Engineer: The binder covers a surface made of a helix, several strands and their neighbouring loops on a DUF1857 domain-containing protein from Pseudomonadota.

The target sequence is: MYFEHLVEINDPADPLAETLGLEQVWTGLMYRVHEPTVFLPGLDRCVVREESPNRVSRELHFGNARILDNVTFRHKEWVCFESAATPEHAGGRLKISLEQPDGERLFLRFTYETTLSEGMAEEEGVQVSEFVKSAYRASDLDTVRVIRMIATTGRPQ

The starting 90-residue minibinder is: GEEDEERKEELLGRIAELFEQVKTALINRGVIAGFGETRDPVEQEALRLAARGQAAVERLTATNERLERLIERLEEVLEEMEEEDEAAAQ

The predicted pose of the binder on its target:
């Protein structure tokens, strides 16, 4: 499955919301790398296993599920989360790209690449894909909401 | 009757909430955790059933909305017909 979702950070239809800058959004994305429990429902704990200037290896605990991923990023451009398939869990890739195409409006582009629905009957595969895409859309909006909360209050409630 | 229609809307709303609750439960158990999905056969079946249920609820909701829009359009046409009849009588 390939799925892409573009979210505008500063909604022009909401004049009461503070306008976030590129640095604030990037800081929020780095918060998702190091403190993901406030971003991801069901995530109980995250253990950073290895860290270098542009790479973080993580262990994520969703209840009894344990997922290992590798995070890479380029400052103020993108962050990429990648997990390999295991006997217990399928692997996948999420890239979050910070875009400012007109020099003013800020967007996050969420790009998912997974093996979801491979080997399923066509109708069932479509249904499962749409169900999971709806969860990803909600998660993406929550990511923007938490980034905004951090930027405006200093904490990710 | 009207009571039956209100009950149907209530049931559809409740069903939609139940499927959202199932989606949340699956997420919290790591079934669609991040980018890795479970390979446990029971959890995979729960995912397939939840997905089928969500698709059915979305179809029913879309049908209801479409019918409401058709009713509004028919009411507008009936009003136009009444206005034409009144103009012709004057």
């Amino acid at each position: 499955m390939y799925f892409e979702h573009l979210v505008e950070i500063n909604d022009p239809a909401d004049p009461l919301a503070e306008t976030l800058g590129l640095e604030q959004v990037w800081t929020g994305l780095m918060y998702r790398v190091h403190e993901p429990t406030v971003f991801l429902p069901g995530l109980d704990r995250c253990v950073v296993r290895e860290e270098s200037p542009n790479r973080v290896s993580r262990e994520l605990h969703f209840g009894n599920a344990r997922i290992l991923d590798n995070v890479t990023f380029r400052h103020k451009e993108w962050v990429c989360f990648e997990s390999a398939a295991t006997p217990e869990h399928a692997g996948g890739r999420l890239k979050i790209s910070l875009e400012q195409p007109d020099g003013e409006r800020l967007f996050l582009r969420f790009t998912y690449e997974t093996t979801l629905s491979e080997g399923m009957a066509e109708e069932e595969g479509v249904q499962v894909s749409e169900f999971v895409k709806s969860a990803y859309r909600a998660s993406d909006l929550d990511t923007v909401r938490v980034i905004r909360m951090i930027a405006t209050t200093g904490r990710p409630q | 009757g009207e009571e039956d229609e209100e009950r149907k809307e209530e049931l559809l709303g409740r069903i939609a909430e139940l499927f959202e609750q199932v989606k949340t439960a699956l997420i919290n158990r790591g079934v669609i955790a991040g980018f890795g999905e479970t390979r446990d056969p029971v959890e995979q079946e729960a995912l397939r059933l939840a997905a089928r249920g969500q698709a059915a609820v979305e179809r029913l909701t879309a049908t209801n909305e479409r019918l409401e829009r058709l009713i509004e359009r028919l009411e507008e046409v009936l009003e136009e017909m009444e206005e034409e009849d009144e103009a012709a009588a004057q």

How do they meet?

Analyst: The binder's first two helices gather around target Phe131, while the loop between them runs past target Phe62, Phe81 and the stretch from Pro87 to Ala90. Nothing here is measured: every structure and every effect on binding is a model's prediction.

Engineer: The first round makes G34A and R48E. Loop residue Gly34 grazes target Tyr136, and Arg48 in helix 2 forms a salt bridge with target Glu124. Predict the consequence for target engagement.

Analyst: Probably stronger engagement, so this becomes the current lead. Ala34 rests against target Ile67 and His89, and binder Ile32 gains target Ala135 and Tyr136. Glu48 puts like charges together, so the added nonpolar contact may be what pays, though the substitutions are not separated.

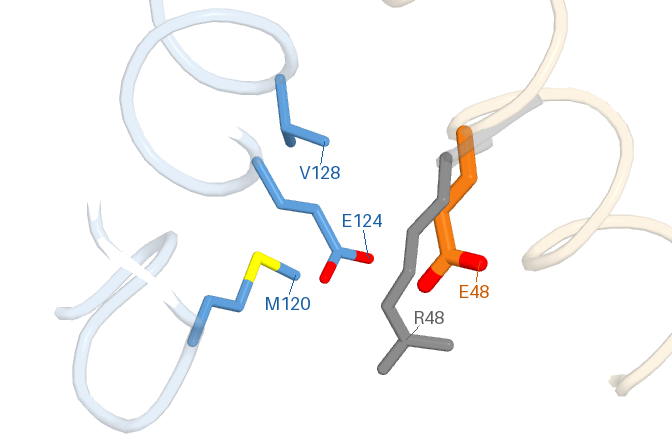
R48E near target Met120, Glu124 and Val128, with the old side chain gray, the new one orange and target residues blue. Only one of the repeated predictions is pictured each time, with dashes for its possible hydrogen bonds; the text follows the consensus of the predictions, so the two can differ.

Engineer: Rate Q21R with E37N as positive, negative or null for affinity. Gln21 in helix 1 has no steady partner, and loop residue Glu37 lies against target Ala90 and Leu116.

Analyst: Null, most likely, and the current lead stays. Asn37 hydrogen-bonds to target Thr115 and the backbone at Ala90 and Gly91, while Arg21 touches nothing consistently. Binder Lys23 loses its hydrogen bond to target Ser134, so gains and losses may cancel.

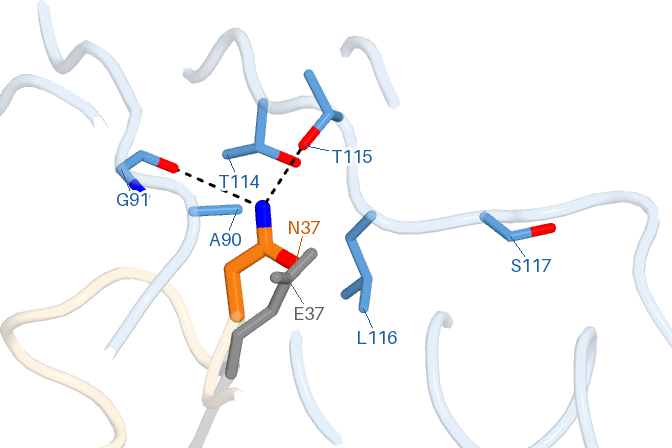
E37N beside target Ala90, Gly91, Thr115 and Leu116.

Engineer: Lys23 in helix 1 touches target Phe131 and Ala135 and hydrogen-bonds to Ser134. Loop residue Ile32 meets target Ala135 and Tyr136. What are K23D and I32V likely to do to binding?

Analyst: Likely diminish it greatly. Asp23 keeps only target Phe131, while Val32 retains its partners. Aspartate may be too short to reach along the target helix, but the smaller valine could also contribute.

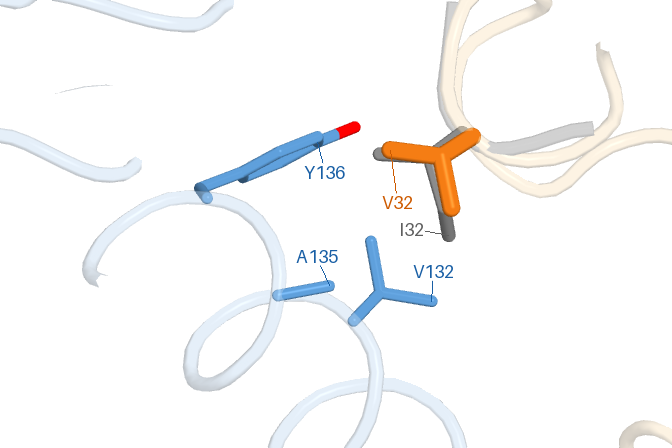
I32V with target Val132, Ala135 and Tyr136.

Engineer: Loop residue Arg39 leans on target Pro87 and Glu88, hydrogen-bonding to the Pro87 backbone. Gln54 in helix 2 touches target Phe131. How would you describe the impact of R39E and Q54G?

Analyst: Strongly negative, most likely. Glu39 brings a negative charge beside target Glu88, and Gly54 has no side chain to offer Phe131. Repulsion, lost contact and a more flexible helix are all plausible causes.

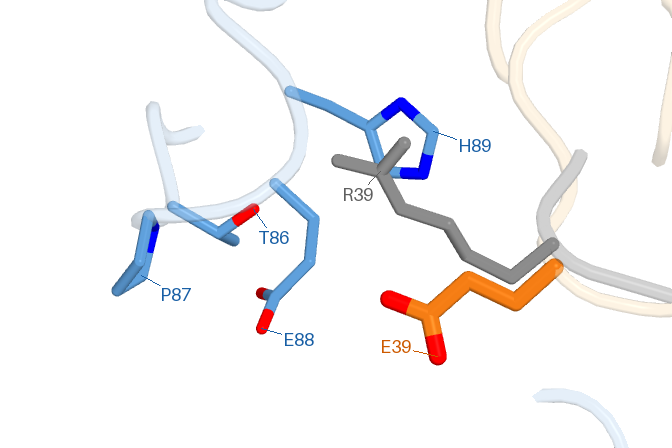
R39E beside target Thr86, Pro87, Glu88 and His89.

Engineer: Take E37W with A51V. Glu37 contacts target Ala90 and Leu116, and Ala51 in helix 2 nestles among target Gln127, Val128 and Phe131. Predict the consequence.

Analyst: Probably much weaker engagement. The binder shifts, taking Trp37 to target Ile67 and His89, and Val51 to target Met120. Either larger side chain may be too bulky for the original fit.

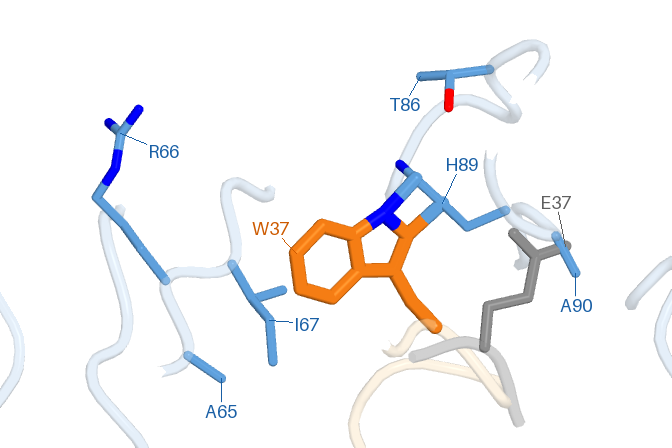
E37W near target Ile67, His89 and Ala90, with the old binder laid onto the new pose.

Engineer: Arg29 in helix 1 brushes target Phe62 and Ala65, and Ala50 in helix 2 sits against target Phe131. How do R29F and A50M rate for affinity?

Analyst: Very negative, most likely. The prediction finds no reliable placement for the binder, so there are no new contacts to read. Methionine may crowd target Phe131, but that is only a guess.

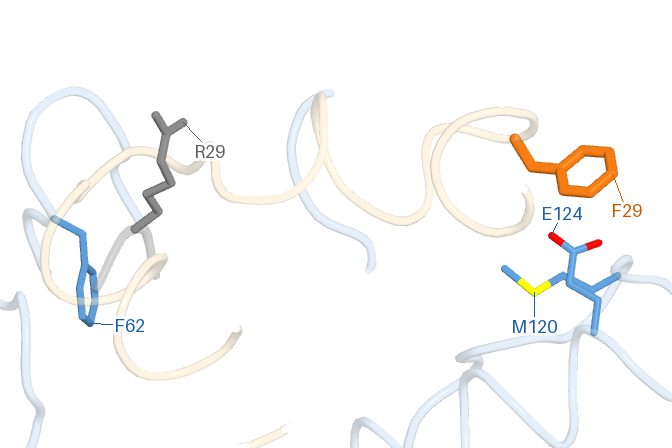
R29F with target Phe62, Met120 and Glu124, the variant laid onto the earlier design's pose.

Engineer: What are I32G and A51P likely to do? Ile32 covers target Ala135 and Tyr136, and Ala51 meets target Gln127, Val128 and Phe131.

Analyst: Likely diminish binding sharply, and again the binder's position is uncertain. Glycine removes a hydrophobic side chain, and proline tends to disrupt a helix. Either could undermine the fit against the target helix.

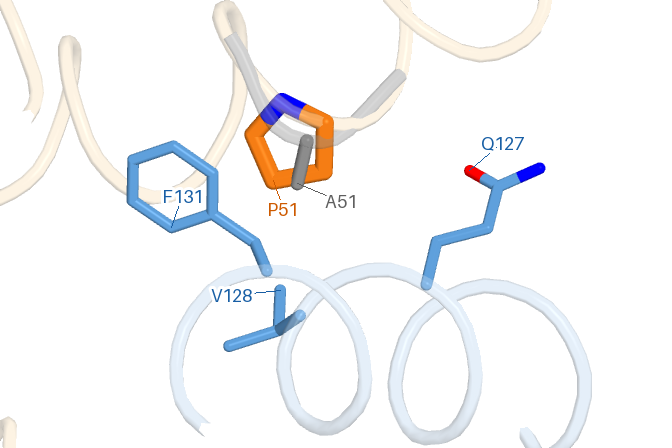
A51P with target Gln127, Val128 and Phe131.

Engineer: Asn28 in helix 1 touches target Gly42, and Gly53 in helix 2 has no lasting target contact. How would you describe the impact of N28S and G53A?

Analyst: Positive, most likely, and both carry forward into the current lead. Ser28 only skims target Pro41, Gly42 and Phe62, and Ala53 stays clear, but binder Ile27 gains target Ala135. Serine may let helix 1 settle closer, or alanine may steady helix 2.

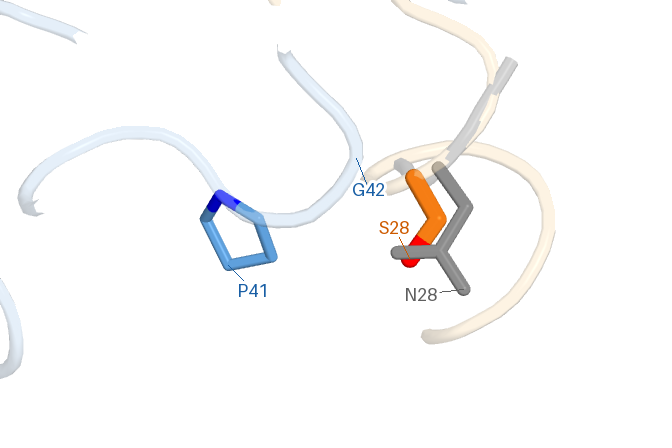
N28S beside target Pro41 and Gly42.

Engineer: This round pairs E37N with E45R. Glu37 now rests on target Ala90, and Glu45 in helix 2 has no regular partner. Predict the effect on engagement.

Analyst: Probably weaker engagement. Asn37 hydrogen-bonds to target Thr115 and the Ala90 backbone, while Arg45 finds no partner. Binder Lys23 lets go of target Ser134 and Ala135, which might offset the new bonds.

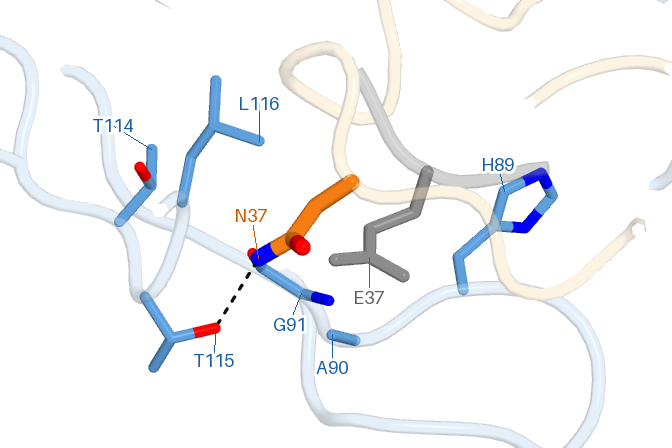
E37N with target His89, Ala90, Gly91 and Thr115.

Engineer: Rate E37N with R52L. Glu37 has that same Ala90 contact, and Arg52 in helix 2 just reaches target Gln127.

Analyst: Negative for affinity, most likely. Asn37 bonds to target Ala90, Gly91 and Thr115, while Leu52 only grazes target Glu124 and Val126. Binder Lys23 again loses target Ser134 and Ala135. Extra loop hydrogen bonds apparently do not guarantee a better interface.

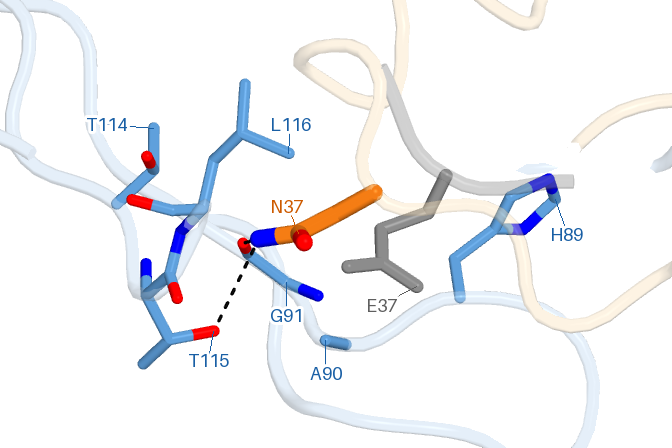
E37N near target Ala90, Gly91, Thr115 and Leu116.

Engineer: Neither Gln21 nor loop residue Asp40 holds a steady target contact. What are Q21R and D40N likely to do to binding?

Analyst: Likely diminish it. Neither new side chain engages the target, and nearby contacts shift in both directions. The contacts do not explain this result.

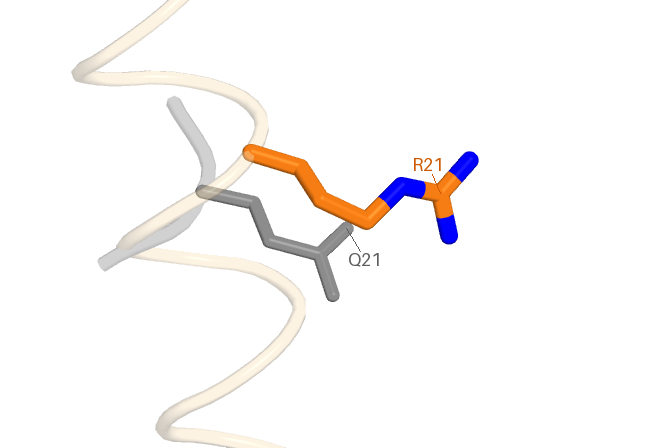
Q21R, with no target residue close enough to be drawn.

Engineer: Lys23 lies along target Phe131, Ser134 and Ala135, hydrogen-bonding to the serine. Ser28 skims target Pro41, Gly42 and Phe62. How would you describe K23L with S28M?

Analyst: Strongly negative for binding, most likely. Leu23 keeps only target Phe131, and Met28 presses on target Gly42. Like aspartate, leucine lacks lysine's reach and positive charge, which may matter, although methionine could also be crowding the target loop.

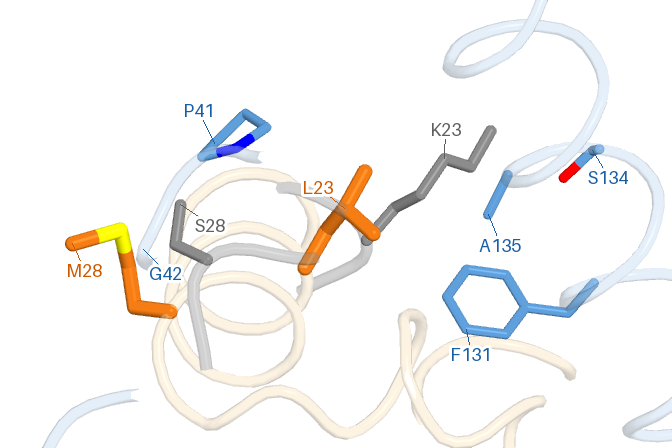
K23L and S28M with target Pro41, Gly42, Phe131, Ser134 and Ala135.

Engineer: Ala34 touches target Ile67, and Ala55 in helix 2 touches target Gln127. Predict the consequence of A34G and A55L.

Analyst: Probably far weaker engagement. Gly34 hardly reaches target Ile67, while Leu55 stays on Gln127. This fits the idea that the methyl at position 34 is useful, though leucine's bulk may share the cost.

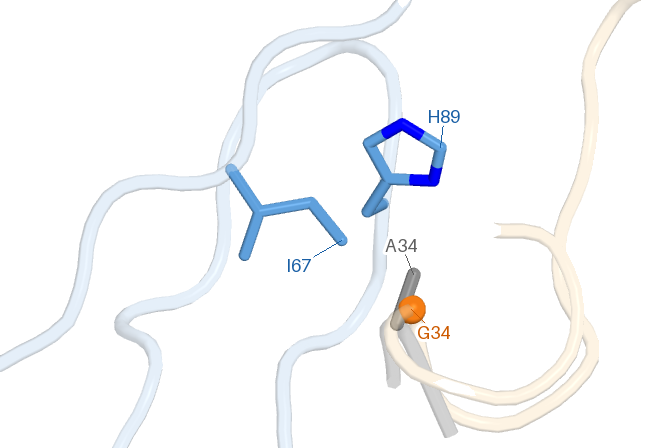
A34G beside target Ile67 and His89.

Engineer: Glu37 rests on target Ala90, and Arg39 touches target Glu88 and bonds to the Pro87 backbone. Rate E37N with R39K.

Analyst: Very negative for affinity, most likely. Asn37 keeps target Ala90 without adding hydrogen bonds, and Lys39 keeps Glu88 but loses the Pro87 bond. The other E37N pairings fare less badly, suggesting that arginine's guanidinium group offers more than charge.

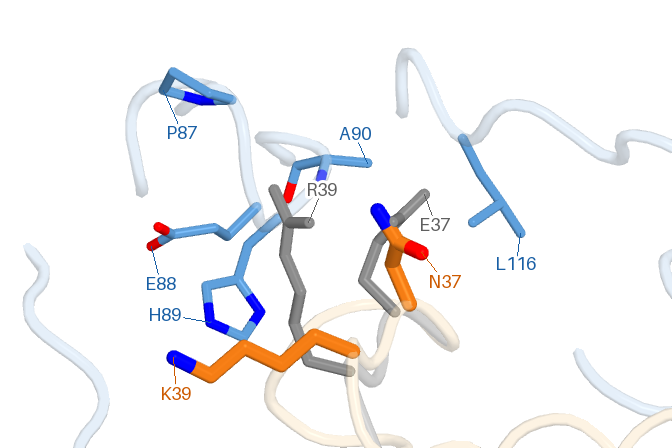
E37N and R39K with target Pro87, Glu88, His89, Ala90 and Leu116.

Engineer: Ser28 lightly contacts target Pro41, Gly42 and Phe62, and Arg59 in helix 2 brushes target Glu123 and Gln127. What are S28F and R59Q likely to do?

Analyst: Likely diminish binding. Phe28 lies against target Pro41 and Gly42, Gln59 has no steady partner, and binder Lys23 loses target Ser134 and Ala135. The ring may displace helix 1, or removing a positive charge near an acidic loop may hurt.

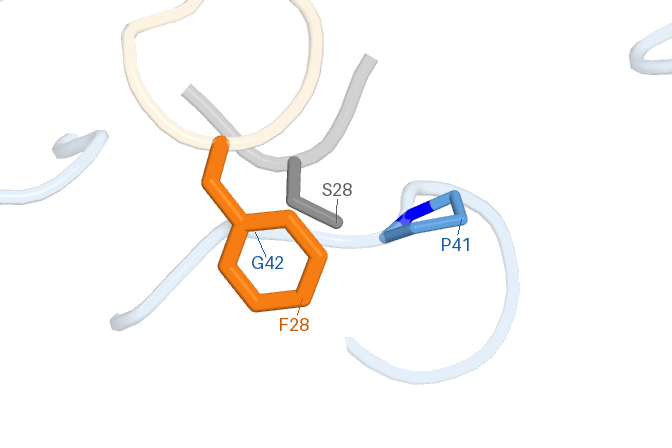
S28F beside target Pro41 and Gly42.

Engineer: Arg52 just reaches target Gln127, and loop residue Leu60 has no steady target contact. How would you describe the impact of R52L with L60G?

Analyst: Positive, most likely, and this becomes the current lead. Leu52 settles against target Glu123 and Val126, while Gly60 makes no lasting contact. Since R52L fares worse alongside E37N, its value seems to depend on context; glycine may give helix 2 room to adjust. Binder Lys23 loses its bond to target Ser134 here too, so that bond appears dispensable.

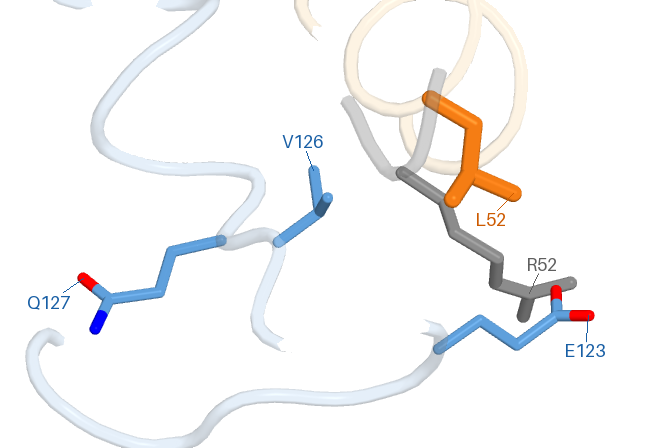
R52L with target Glu123, Val126 and Gln127.

Engineer: Which design is best overall?

Analyst: That one, carrying N28S, G34A, R48E, R52L, G53A and L60G. Its predicted binding is far better than the starting design's, and its modelled interface is confident.

Its sequence is: GEEDEERKEELLGRIAELFEQVKTALISRGVIAAFGETRDPVEQEALELAALAQAAVERGTATNERLERLIERLEEVLEEMEEEDEAAAQ

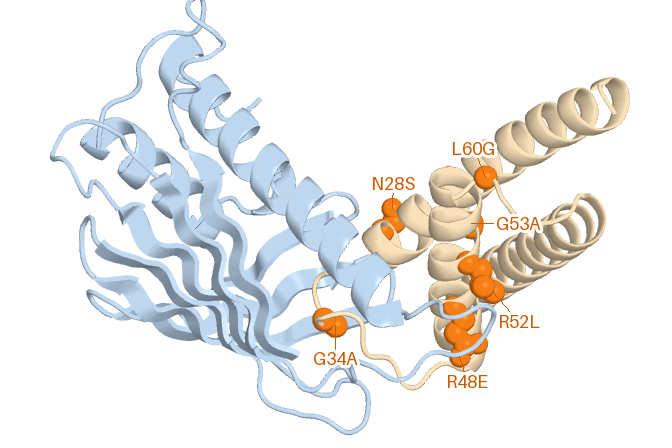
The whole final complex, with the target pale blue, the binder pale orange and side chains that differ from the start as orange spheres.

Engineer: What does this target want from a binder?

Analyst: The predictions favor enclosing target Phe131, here with binder Phe19, Lys23, Leu26, Leu47, Ala50 and Gln54. In the binder loop, they favor nonpolar side chains: Ile32 against target Ala135 and Tyr136, Ala33 against Phe62, Ala34 against His89, and Phe35 against Tyr112 and Thr114. Binder Glu37 and Arg39 add hydrogen bonds to target Thr115 and Pro87, respectively. At the target's acidic loop, binder Leu52 meets Val126, while binder Arg66 and Arg73 form salt bridges with Glu124 and Glu123.

Substitutions always come in pairs, so single-position lessons remain inferences. Still, the predictions favor keeping Lys23, Ile32, Glu37 and Arg39, with small side chains at binder positions 28, 50, 51 and 55. They argue against extra bulk at those small positions, proline in helix 2, glycine at 32, 34 or 54, and a negative charge facing target Glu88.